The target is a thioesterase from Robbsia andropogonis, and the starting binder is a 125-residue nanobody. Residues are numbered sequentially along each chain, not by an antibody scheme.

Target: MDAYGHVNNSMYFVYMDQLRILWLESLGLQRPVGQGPAVVNAFMNYRRQLIYPADIICTLYAKPPGRSSMNTRFDVRRQDQPDVVVSDGGATVVWTDYALGQSVPLPDALRARLPAPLA

Starting design: QVQLQESGGGTVQPGGSLKLSCSAAPEITPRILLLGWFRQAPGQEREFVAGIARIEFPTYYADSVKGRFTISRDNAMNAVYLQMNSVKAEDTAVYYCAAFIASGLTIRVTGLDYWGQGTQVTVSS

Predicted complex (target, then binder):
């Protein structure tokens, strides 16, 4: 399956998704039952091959939000080559009432943490 | 110092089964996003085998092991297990536990890889 390299390209999406969810959990947001984030799109650009073992740095950051949405960005670098982006990507998240299938405004607590300066 | 500890390696006959275990040190466990297994055969580069992610526990497998190996976890994801069934000579390798760990639990989150020392699996008649 991984005939071209040593890191499955789909693993970068896994890194991105897990970092975003953990980050949201770390904010201590109270999620009303039936409301929460929904990823409406995601993308990844594979720039360089990554061979295991590798010490990597993955950075997730958020751009300024809209009413119901936030755009996140993601990059992967090697620790020993921090100026070289191995892969980059992003995702658009919409706060959603799952029962109604409708967007709702981002929680004020989340909005207050966006946008943050990122290195 | 030792963040991941593998166990369960050994010799197994072709077609047989073996179960590997990996436990994570308590100080890193709360930040583990992905925990799983890689392997390295002599003269080969290290390759992914199987992994499980922290959120909703999706599992991932290399094509070469799908249907034969199963990854599982304890409730807190302090440990993961690799059930190796229907093993083949090609499965002979050192198996490494690896973790992808989050740090910087703010608007900016970074992840770091941790690796165990490895456990040998030998498939021989």
């Amino acid at each position: 399956m991984d005939a071209y390299g040593h890191v499955n390209n789909s693993m970068y999406f896994v890194y991105m998704d897990q970092l975003r969810i953990l980050w949201l959990e770390s904010l201590g947001l109270q999620r009303p039952v039936g409301q929460g984030p929904a990823v409406v799109n995601a993308f990844m650009n594979y720039r360089r091959q990554l061979i295991y073992p590798a010490d990597i740095i993955c950075t997730l950051y958020a751009k300024p939000p809209g009413r119901s949405s936030m755009n996140t960005r993601f990059d992967v670098r090697r620790q020993d080559q921090p100026d070289v982006v191995v892969s980059d990507g992003g995702a658009t998240v919409v706060w959603t009432d799952y029962a109604l299938g409708q967007s709702v405004p981002l929680p004020d607590a989340l909005r207050a943490r966006l946008p943050a300066p990122l290195a | 110092q030792v963040q991941l500890q593998e166990s369960g390696g050994g010799t197994v006959q072709p077609g047989g089964s073996l179960k590997l275990s990996c436990s994570a040190a308590p100080e890193i466990t709360p930040r583990i996003l992905l925990l799983g297994w890689f392997r390295q055969a002599p003269g080969q580069e290290r390759e992914f085998v199987a992994g499980i992610a922290r959120i909703e526990f999706p599992t991932y497998y290399a094509d070469s092991v799908k249907g034969r190996f199963t990854i599982s976890r304890d409730n807190a994801m302090n440990a993961v297990y690799l059930q190796m069934n229907s093993v083949k000579a090609e499965d002979t390798a050192v198996y490494y536990c690896a973790a992808f760990i989050a740090s910087g639990l703010t608007i900016r989150v970074t992840g770091l890889d941790y690796w165990g020392q490895g456990t040998q699996v030998t498939v021989s008649s």

Every structure and outcome here is a computed prediction, and none comes from an experiment.

In the starting model, the binder's CDR3 lies along a target strand, with Val109 and Gly111 forming backbone hydrogen bonds to the target's Leu60 and Cys58. CDR1, CDR2 and part of CDR3 cover a helical face that includes the target's Tyr15, Gln18, Leu19, Leu22 and Trp23. The binder's framework residues Phe38, Arg46 and Trp115 rest against a target loop around Tyr52 and Pro53.

Each mutant is built on and compared with the incumbent, the best design up to that point. Mutations are always in the binder.

## Thr110Leu and Leu112Val

Q: Can Thr110Leu with Leu112Val be regarded as beneficial for engagement of the target?

A: No, the pair is predicted to be detrimental. In the incumbent's CDR3, Thr110 rests on the target's Ile57, while Leu112 only grazes the target's Ile56 and Gln79. The mutant cannot be placed reliably, so its contacts are unknown. Threonine suits extended strands, and losing it may unsettle the pairing, but either mutation could be responsible.

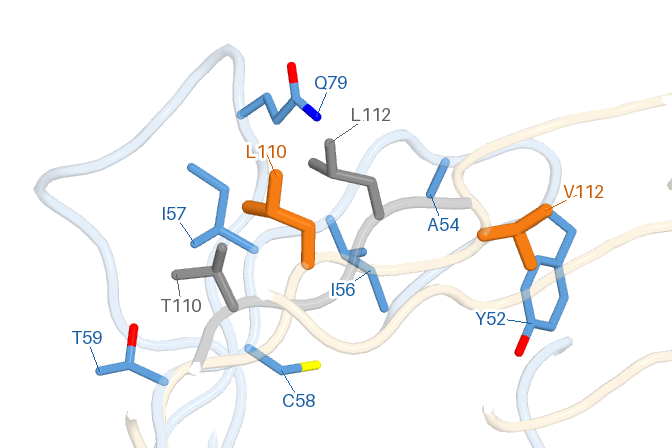
Thr110Leu and Leu112Val are laid onto the incumbent's pose near the target's Ile56, Ile57 and Gln79, with old side chains gray, new ones orange and target residues blue. In every panel, a dashed line is a polar contact in that particular model; a bond that most other predictions lack is treated as absent in the text.

## Leu33Val and Phe100Tyr

Q: Is predicted binding better after Leu33Val and Phe100Tyr, or not?

A: It's worse. Leu33 in CDR1 sits against the target's Gln18, Leu19 and Leu22, and Phe100 in CDR3 against the target's Tyr15, Leu19 and Cys58. No dependable pose emerges for the mutant. Valine shortens one side chain and tyrosine adds a hydroxyl to the other, and either might fit this largely hydrophobic patch poorly.

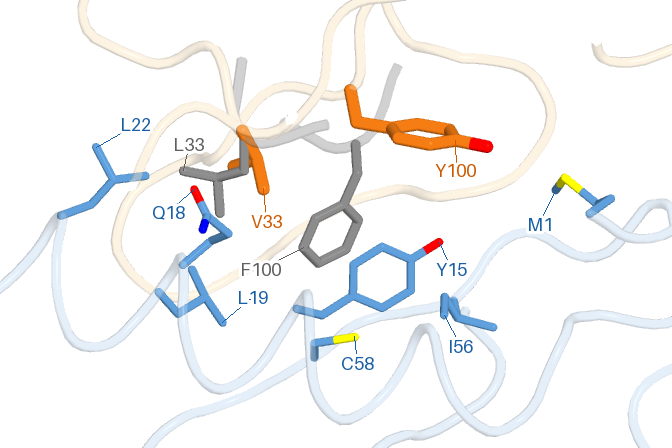
Leu33Val and Phe100Tyr are shown with the target's Tyr15, Gln18, Leu19, Leu22 and Cys58.

## Ile107Leu and Leu112Lys

Q: Does the binder bind the target better with Ile107Leu and Leu112Lys?

A: Yes, better, according to the prediction. Leu107 in CDR3 keeps isoleucine's contact with the target's Trp23 and also reaches the target's Leu114 and Pro115. Lys112 replaces a marginal contact with a hydrogen bond to the target's Gln79. Nearby, the binder's Asp113 gains a hydrogen bond to the target's Tyr15. Wider packing and a polar partner could both help, and the two mutations enter the incumbent together.

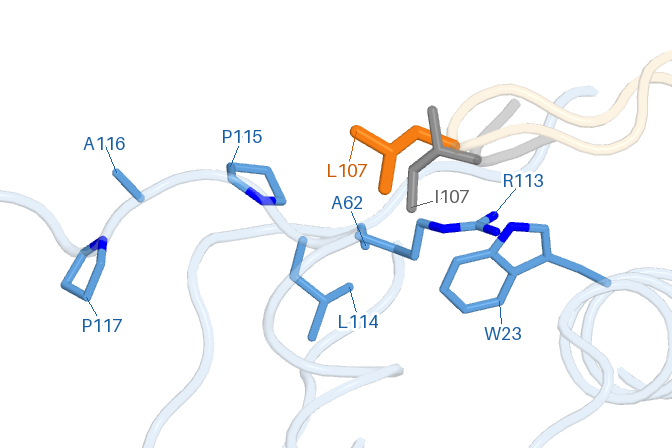
Ile107Leu is shown with the target's Trp23, Leu114 and Pro115.

## Leu35Met

Q: Is Leu35Met predicted to damage binding to the target?

A: It isn't; binding is stable. Neither side chain at this CDR1 position makes a lasting target contact, which probably explains why one hydrophobic residue can stand in for another. Some hydrogen bonds shift elsewhere with no net benefit, and the incumbent keeps Leu35.

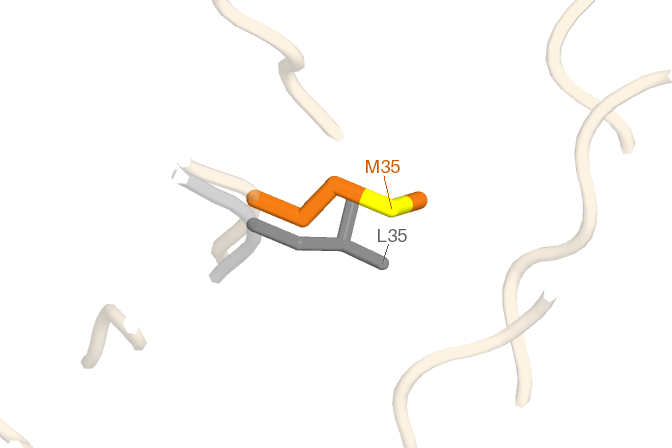
Leu35Met is shown with no target residue close enough to be drawn.

## Gly111Asp and Asp113Arg

Q: Would Gly111Asp with Asp113Arg disrupt binding to the target?

A: Yes, binding is predicted to be disrupted. Gly111 pairs its backbone with the target's Cys58, while Asp113 bonds to the target's Tyr15 and lies against the target's Ile56. The mutant's placement is uncertain. Aspartate at 111 could force a charge into hydrophobic surroundings, but its effect cannot be separated from that of the long, charged arginine.

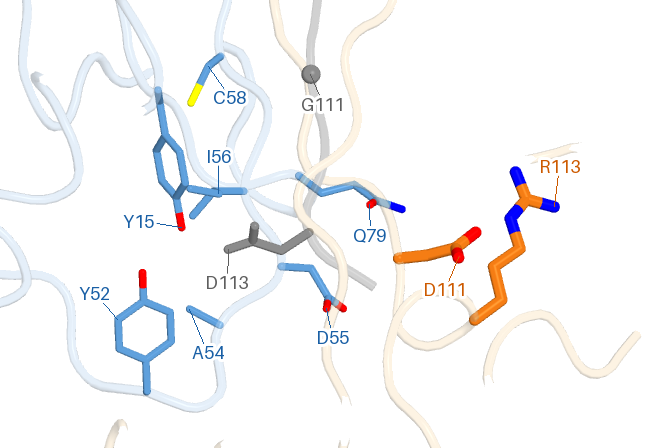
Gly111Asp and Asp113Arg are laid onto the incumbent's pose near the target's Tyr15, Asp55, Ile56 and Cys58.

## Ala53Arg and Gly111Ser

Q: Can Ala53Arg with Gly111Ser be regarded as beneficial?

A: No, the prediction is that it is severely detrimental. Ala53 in CDR2 lies against the target's Gln18, and Gly111 belongs to the strand pairing. The model finds no convincing arrangement for the mutant. Arginine may be too bulky where a methyl group sits, or serine's hydroxyl may lack a partner near the target's Leu19.

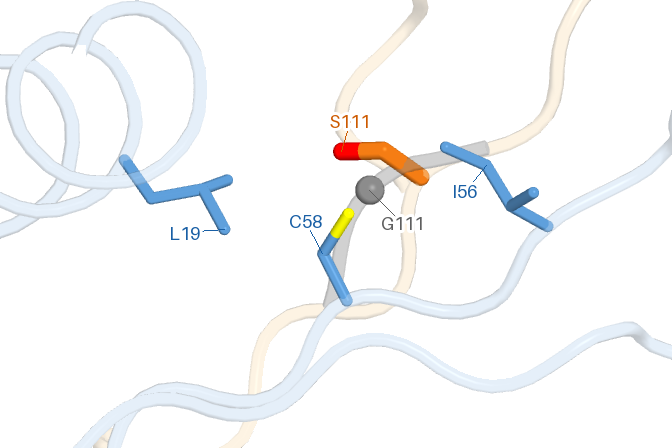
Gly111Ser is shown with the target's Leu19, Ile56 and Cys58.

## Leu34Gly and Arg108His

Q: Is binding better after Leu34Gly and Arg108His, or not?

A: No, it is predicted to be worse. Leu34 in CDR1 covers the target's Met11 and Val14, and Arg108 in CDR3 leans on the target's Thr59. The mutant has no trustworthy pose to inspect. Glycine removes a hydrophobic side chain and loosens the backbone, a plausible cause, though histidine may contribute.

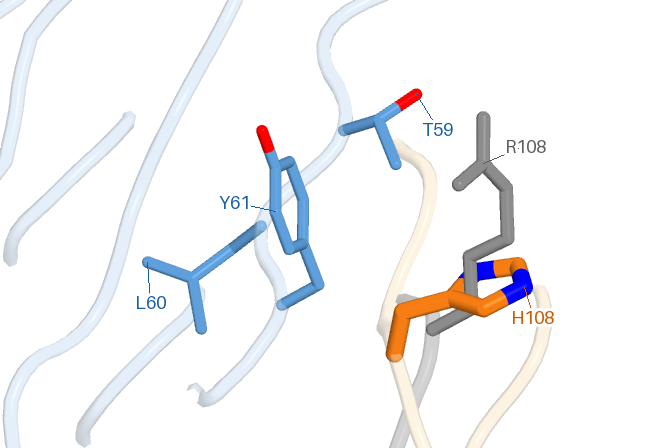
Arg108His is shown beside the target's Thr59, Leu60 and Tyr61.

## Phe100Leu and Gly111Ala

Q: Does the binder bind the target better with Phe100Leu and Gly111Ala?

A: Yes, predicted binding is better. Leu100 keeps the target's Tyr15 but gives up phenylalanine's contacts with the target's Leu19 and Cys58. Ala111 preserves the backbone bond to Cys58 and adds a methyl group against Leu19. The mutations may be complementary, one filling room the other vacates, though neither is tested alone. The binder's Arg54 also gains a backbone hydrogen bond to the target's Gln18, while its Asp113 loses the bond to Tyr15 and sits near the target's Asp55. Both mutations are carried forward.

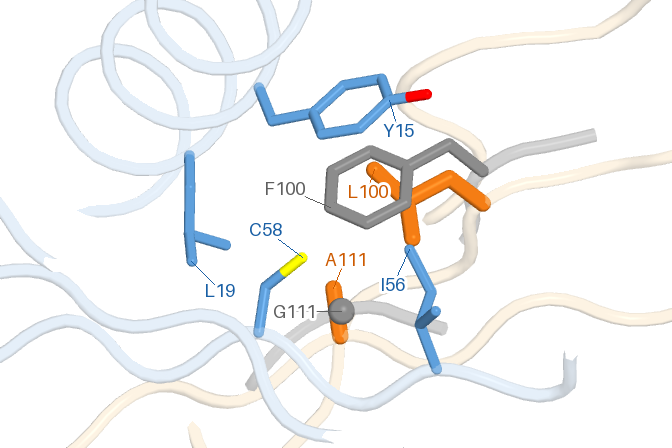
Phe100Leu and Gly111Ala are shown among the target's Tyr15, Leu19, Ile56 and Cys58.

## Pro58Glu and Thr110Val

Q: Do Pro58Glu and Thr110Val damage binding to the target?

A: They do; modelled binding suffers. Pro58 in CDR2 only brushes the target's Gln18, and glutamate makes no lasting contact. Thr110 packs against the target's Ile57 and Thr59, whereas valine scarcely reaches them, and the binder's Arg54 loses its bond to Gln18. Both mutants that replace Thr110 with a hydrophobic residue fare worse, hinting that its hydroxyl matters, but each carries a second mutation.

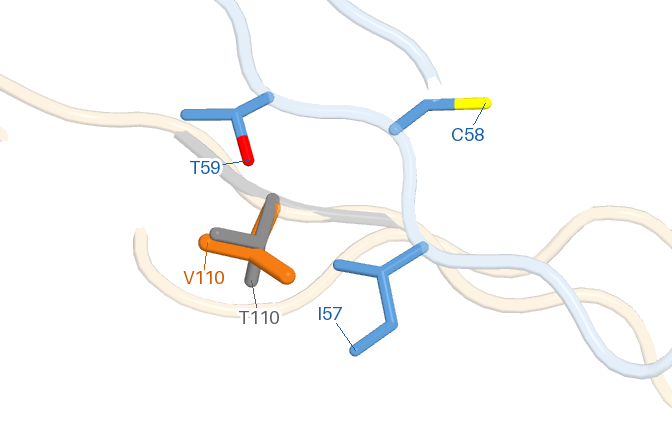
Thr110Val is shown against the target's Ile57, Cys58 and Thr59.

## Asp113Leu

Q: Would Asp113Leu disrupt binding to the target?

A: No, it enhances predicted binding. Asp113, near the end of CDR3, makes hydrogen bonds to the target's Ile56 and Gln79, but holds a negative charge close to the target's Asp55. Leucine keeps the backbone pairing with Ile56 and packs against both that residue and the target's Tyr52. Relief of repulsion and hydrophobic packing apparently outweigh the lost polar contacts. Leu113 joins the incumbent.

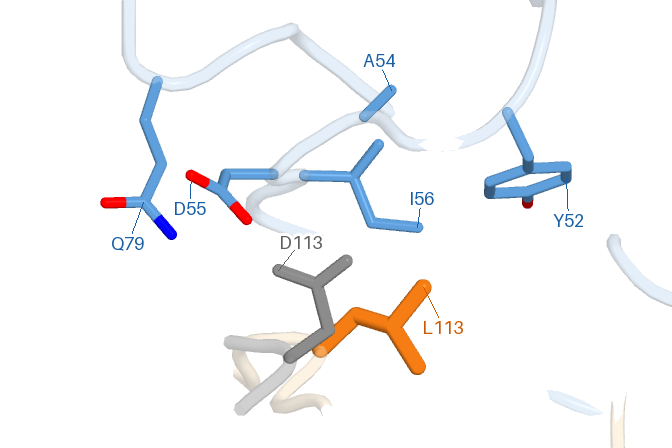
Asp113Leu is shown with the target's Tyr52, Asp55, Ile56 and Gln79.

## Leu34Met and Leu105Thr

Q: Can Leu34Met with Leu105Thr be regarded as beneficial?

A: No, the pair is inconsequential in the prediction. Met34 covers the target's Met11 and Tyr15 just as leucine does, suggesting that a similar hydrophobic side chain suffices. In CDR3, Leu105 only skims the target's Trp23 and Ser26, and threonine still skims Trp23. The incumbent stands.

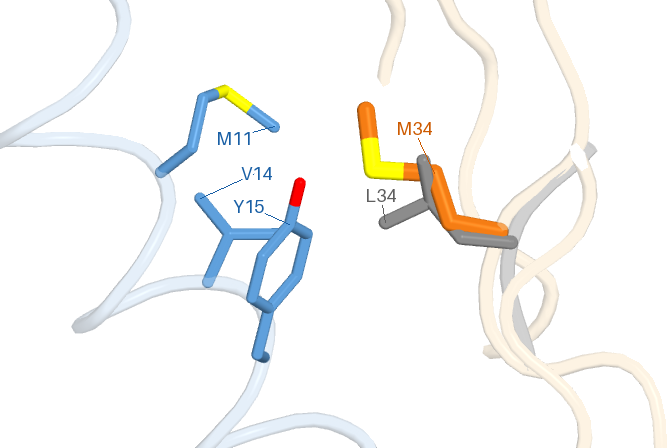
Leu34Met is shown with the target's Met11, Val14 and Tyr15.

## Leu100Ala

Q: Is binding better after Leu100Ala, or not?

A: It's far worse, as modelled. Leu100 rests on the target's Tyr15, and alanine makes no lasting target contact. The binder's Thr110 and Lys112 also lose their packing on the target strand, and its Arg46 loses a backbone bond to the target's Tyr52. This single mutation probably leaves a cavity that loosens the surrounding interface.

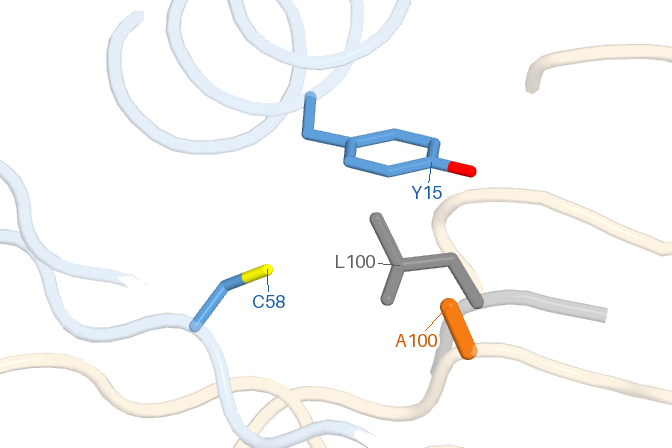
Leu100Ala is shown with the target's Tyr15 and Cys58.

## Ala53Ser and Val109Ile

Q: Does the binder bind the target better with Ala53Ser and Val109Ile?

A: No, predicted binding is worse. Ser53 still meets the target's Gln18, but the binder's neighbouring Arg54 and Ile55 both lose their backbone hydrogen bonds to it. Ile109 keeps valine's backbone bond to the target's Leu60 and its contact with the target's Leu19, while trading packing on the target's Trp23 for Leu60. Both sites may be sensitive to added bulk, but the blame cannot be divided.

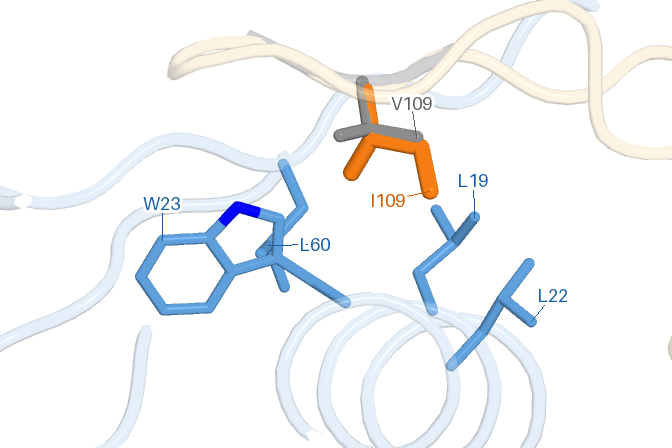
Val109Ile is shown among the target's Leu19, Leu22, Trp23 and Leu60.

## Leu105Ser

Q: Does Leu105Ser damage binding to the target?

A: It doesn't; computed binding is stable. Serine gives up leucine's faint contacts with the target's Trp23 and Ser26, which seem to contribute little. Elsewhere, the binder's Arg54 gains a salt bridge to the target's Glu25, and its Arg46 loses the backbone bond to the target's Tyr52. Leu105 is retained.

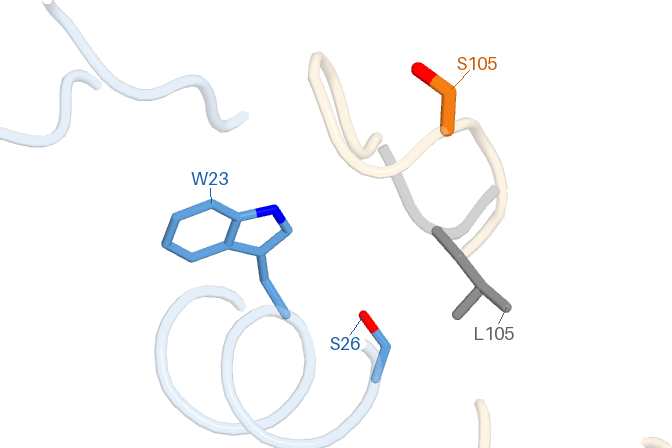
Leu105Ser is shown near the target's Trp23 and Ser26.

## Pro58Asp

Q: Would Pro58Asp disrupt binding to the target?

A: No, predicted binding looks undisturbed, and the incumbent stays. Aspartate loses only proline's glancing contact with the target's Gln18. This tolerance of an acidic residue suggests that Thr110Val was the costlier partner of Pro58Glu, although glutamate and aspartate need not behave alike.

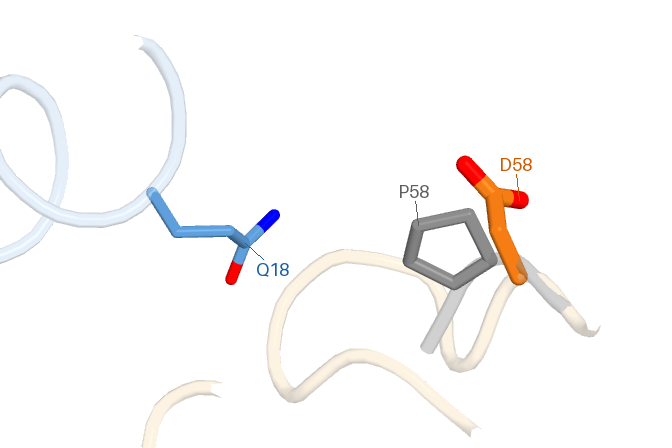
Pro58Asp is shown near the target's Gln18.

## Thr106Glu and Arg108Pro

Q: Can Thr106Glu with Arg108Pro be regarded as beneficial?

A: Yes, it is predicted to be beneficial. Thr106 in CDR3 hardly reaches the target's Trp23 and Arg113, and glutamate makes no lasting contact, so no salt bridge accounts for the gain. Pro108 rests on the target's Tyr61, as arginine does. The binder's Leu100, Leu105 and Leu107 gain packing on the target's Cys58, Leu22 and Leu60, respectively, while some framework contacts fade. Proline may stiffen the loop in a favorable shape, but it is not tested alone. Both mutations are kept.

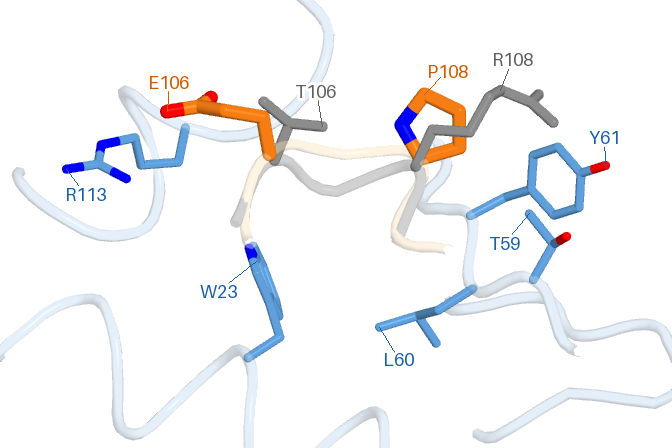
Thr106Glu and Arg108Pro are shown with the target's Trp23, Thr59, Leu60, Tyr61 and Arg113.

## The final design

This last mutant is the best overall, with a confidently modelled interface and far better predicted binding than the start. It carries Phe100Leu, Thr106Glu, Ile107Leu, Arg108Pro, Gly111Ala, Leu112Lys and Asp113Leu, all in CDR3.

Final design: QVQLQESGGGTVQPGGSLKLSCSAAPEITPRILLLGWFRQAPGQEREFVAGIARIEFPTYYADSVKGRFTISRDNAMNAVYLQMNSVKAEDTAVYYCAALIASGLELPVTAKLYWGQGTQVTVSS

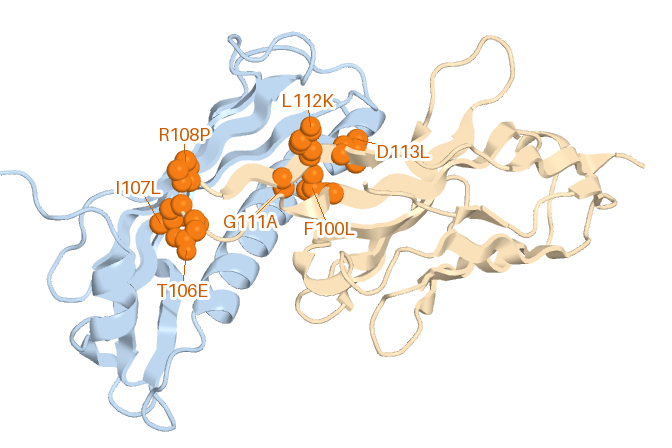
The final complex shows the target in pale blue and the binder in pale orange, with side chains that differ from the start as orange spheres.

## What the target wants

The predictions favor a CDR3 that pairs with the target's strand, with binder positions 109, 111 and 113 bonding to the backbones of Leu60, Cys58 and Ile56. The favored side chains are valine at 109, threonine at 110, a small nonpolar alanine at 111, lysine at 112 and leucine at 113. Leu107 and Pro108 extend the contact to the target's Trp23 and Tyr61.

On the helical face, the predictions favor hydrophobic cover from binder positions 33, 34 and 100, and a small residue at 53, beside the CDR2 backbone that bonds to the target's Gln18. Binder positions 35, 58 and 105 tolerate some change without predicted gain.

The clearest things to avoid are shrinking binder position 100 to alanine and placing a negative charge at 113, beside the target's Asp55. On the weaker evidence of paired mutations, the predictions also disfavor polar residues at binder positions 53 and 111, glycine at 34 and hydrophobic replacements for Thr110.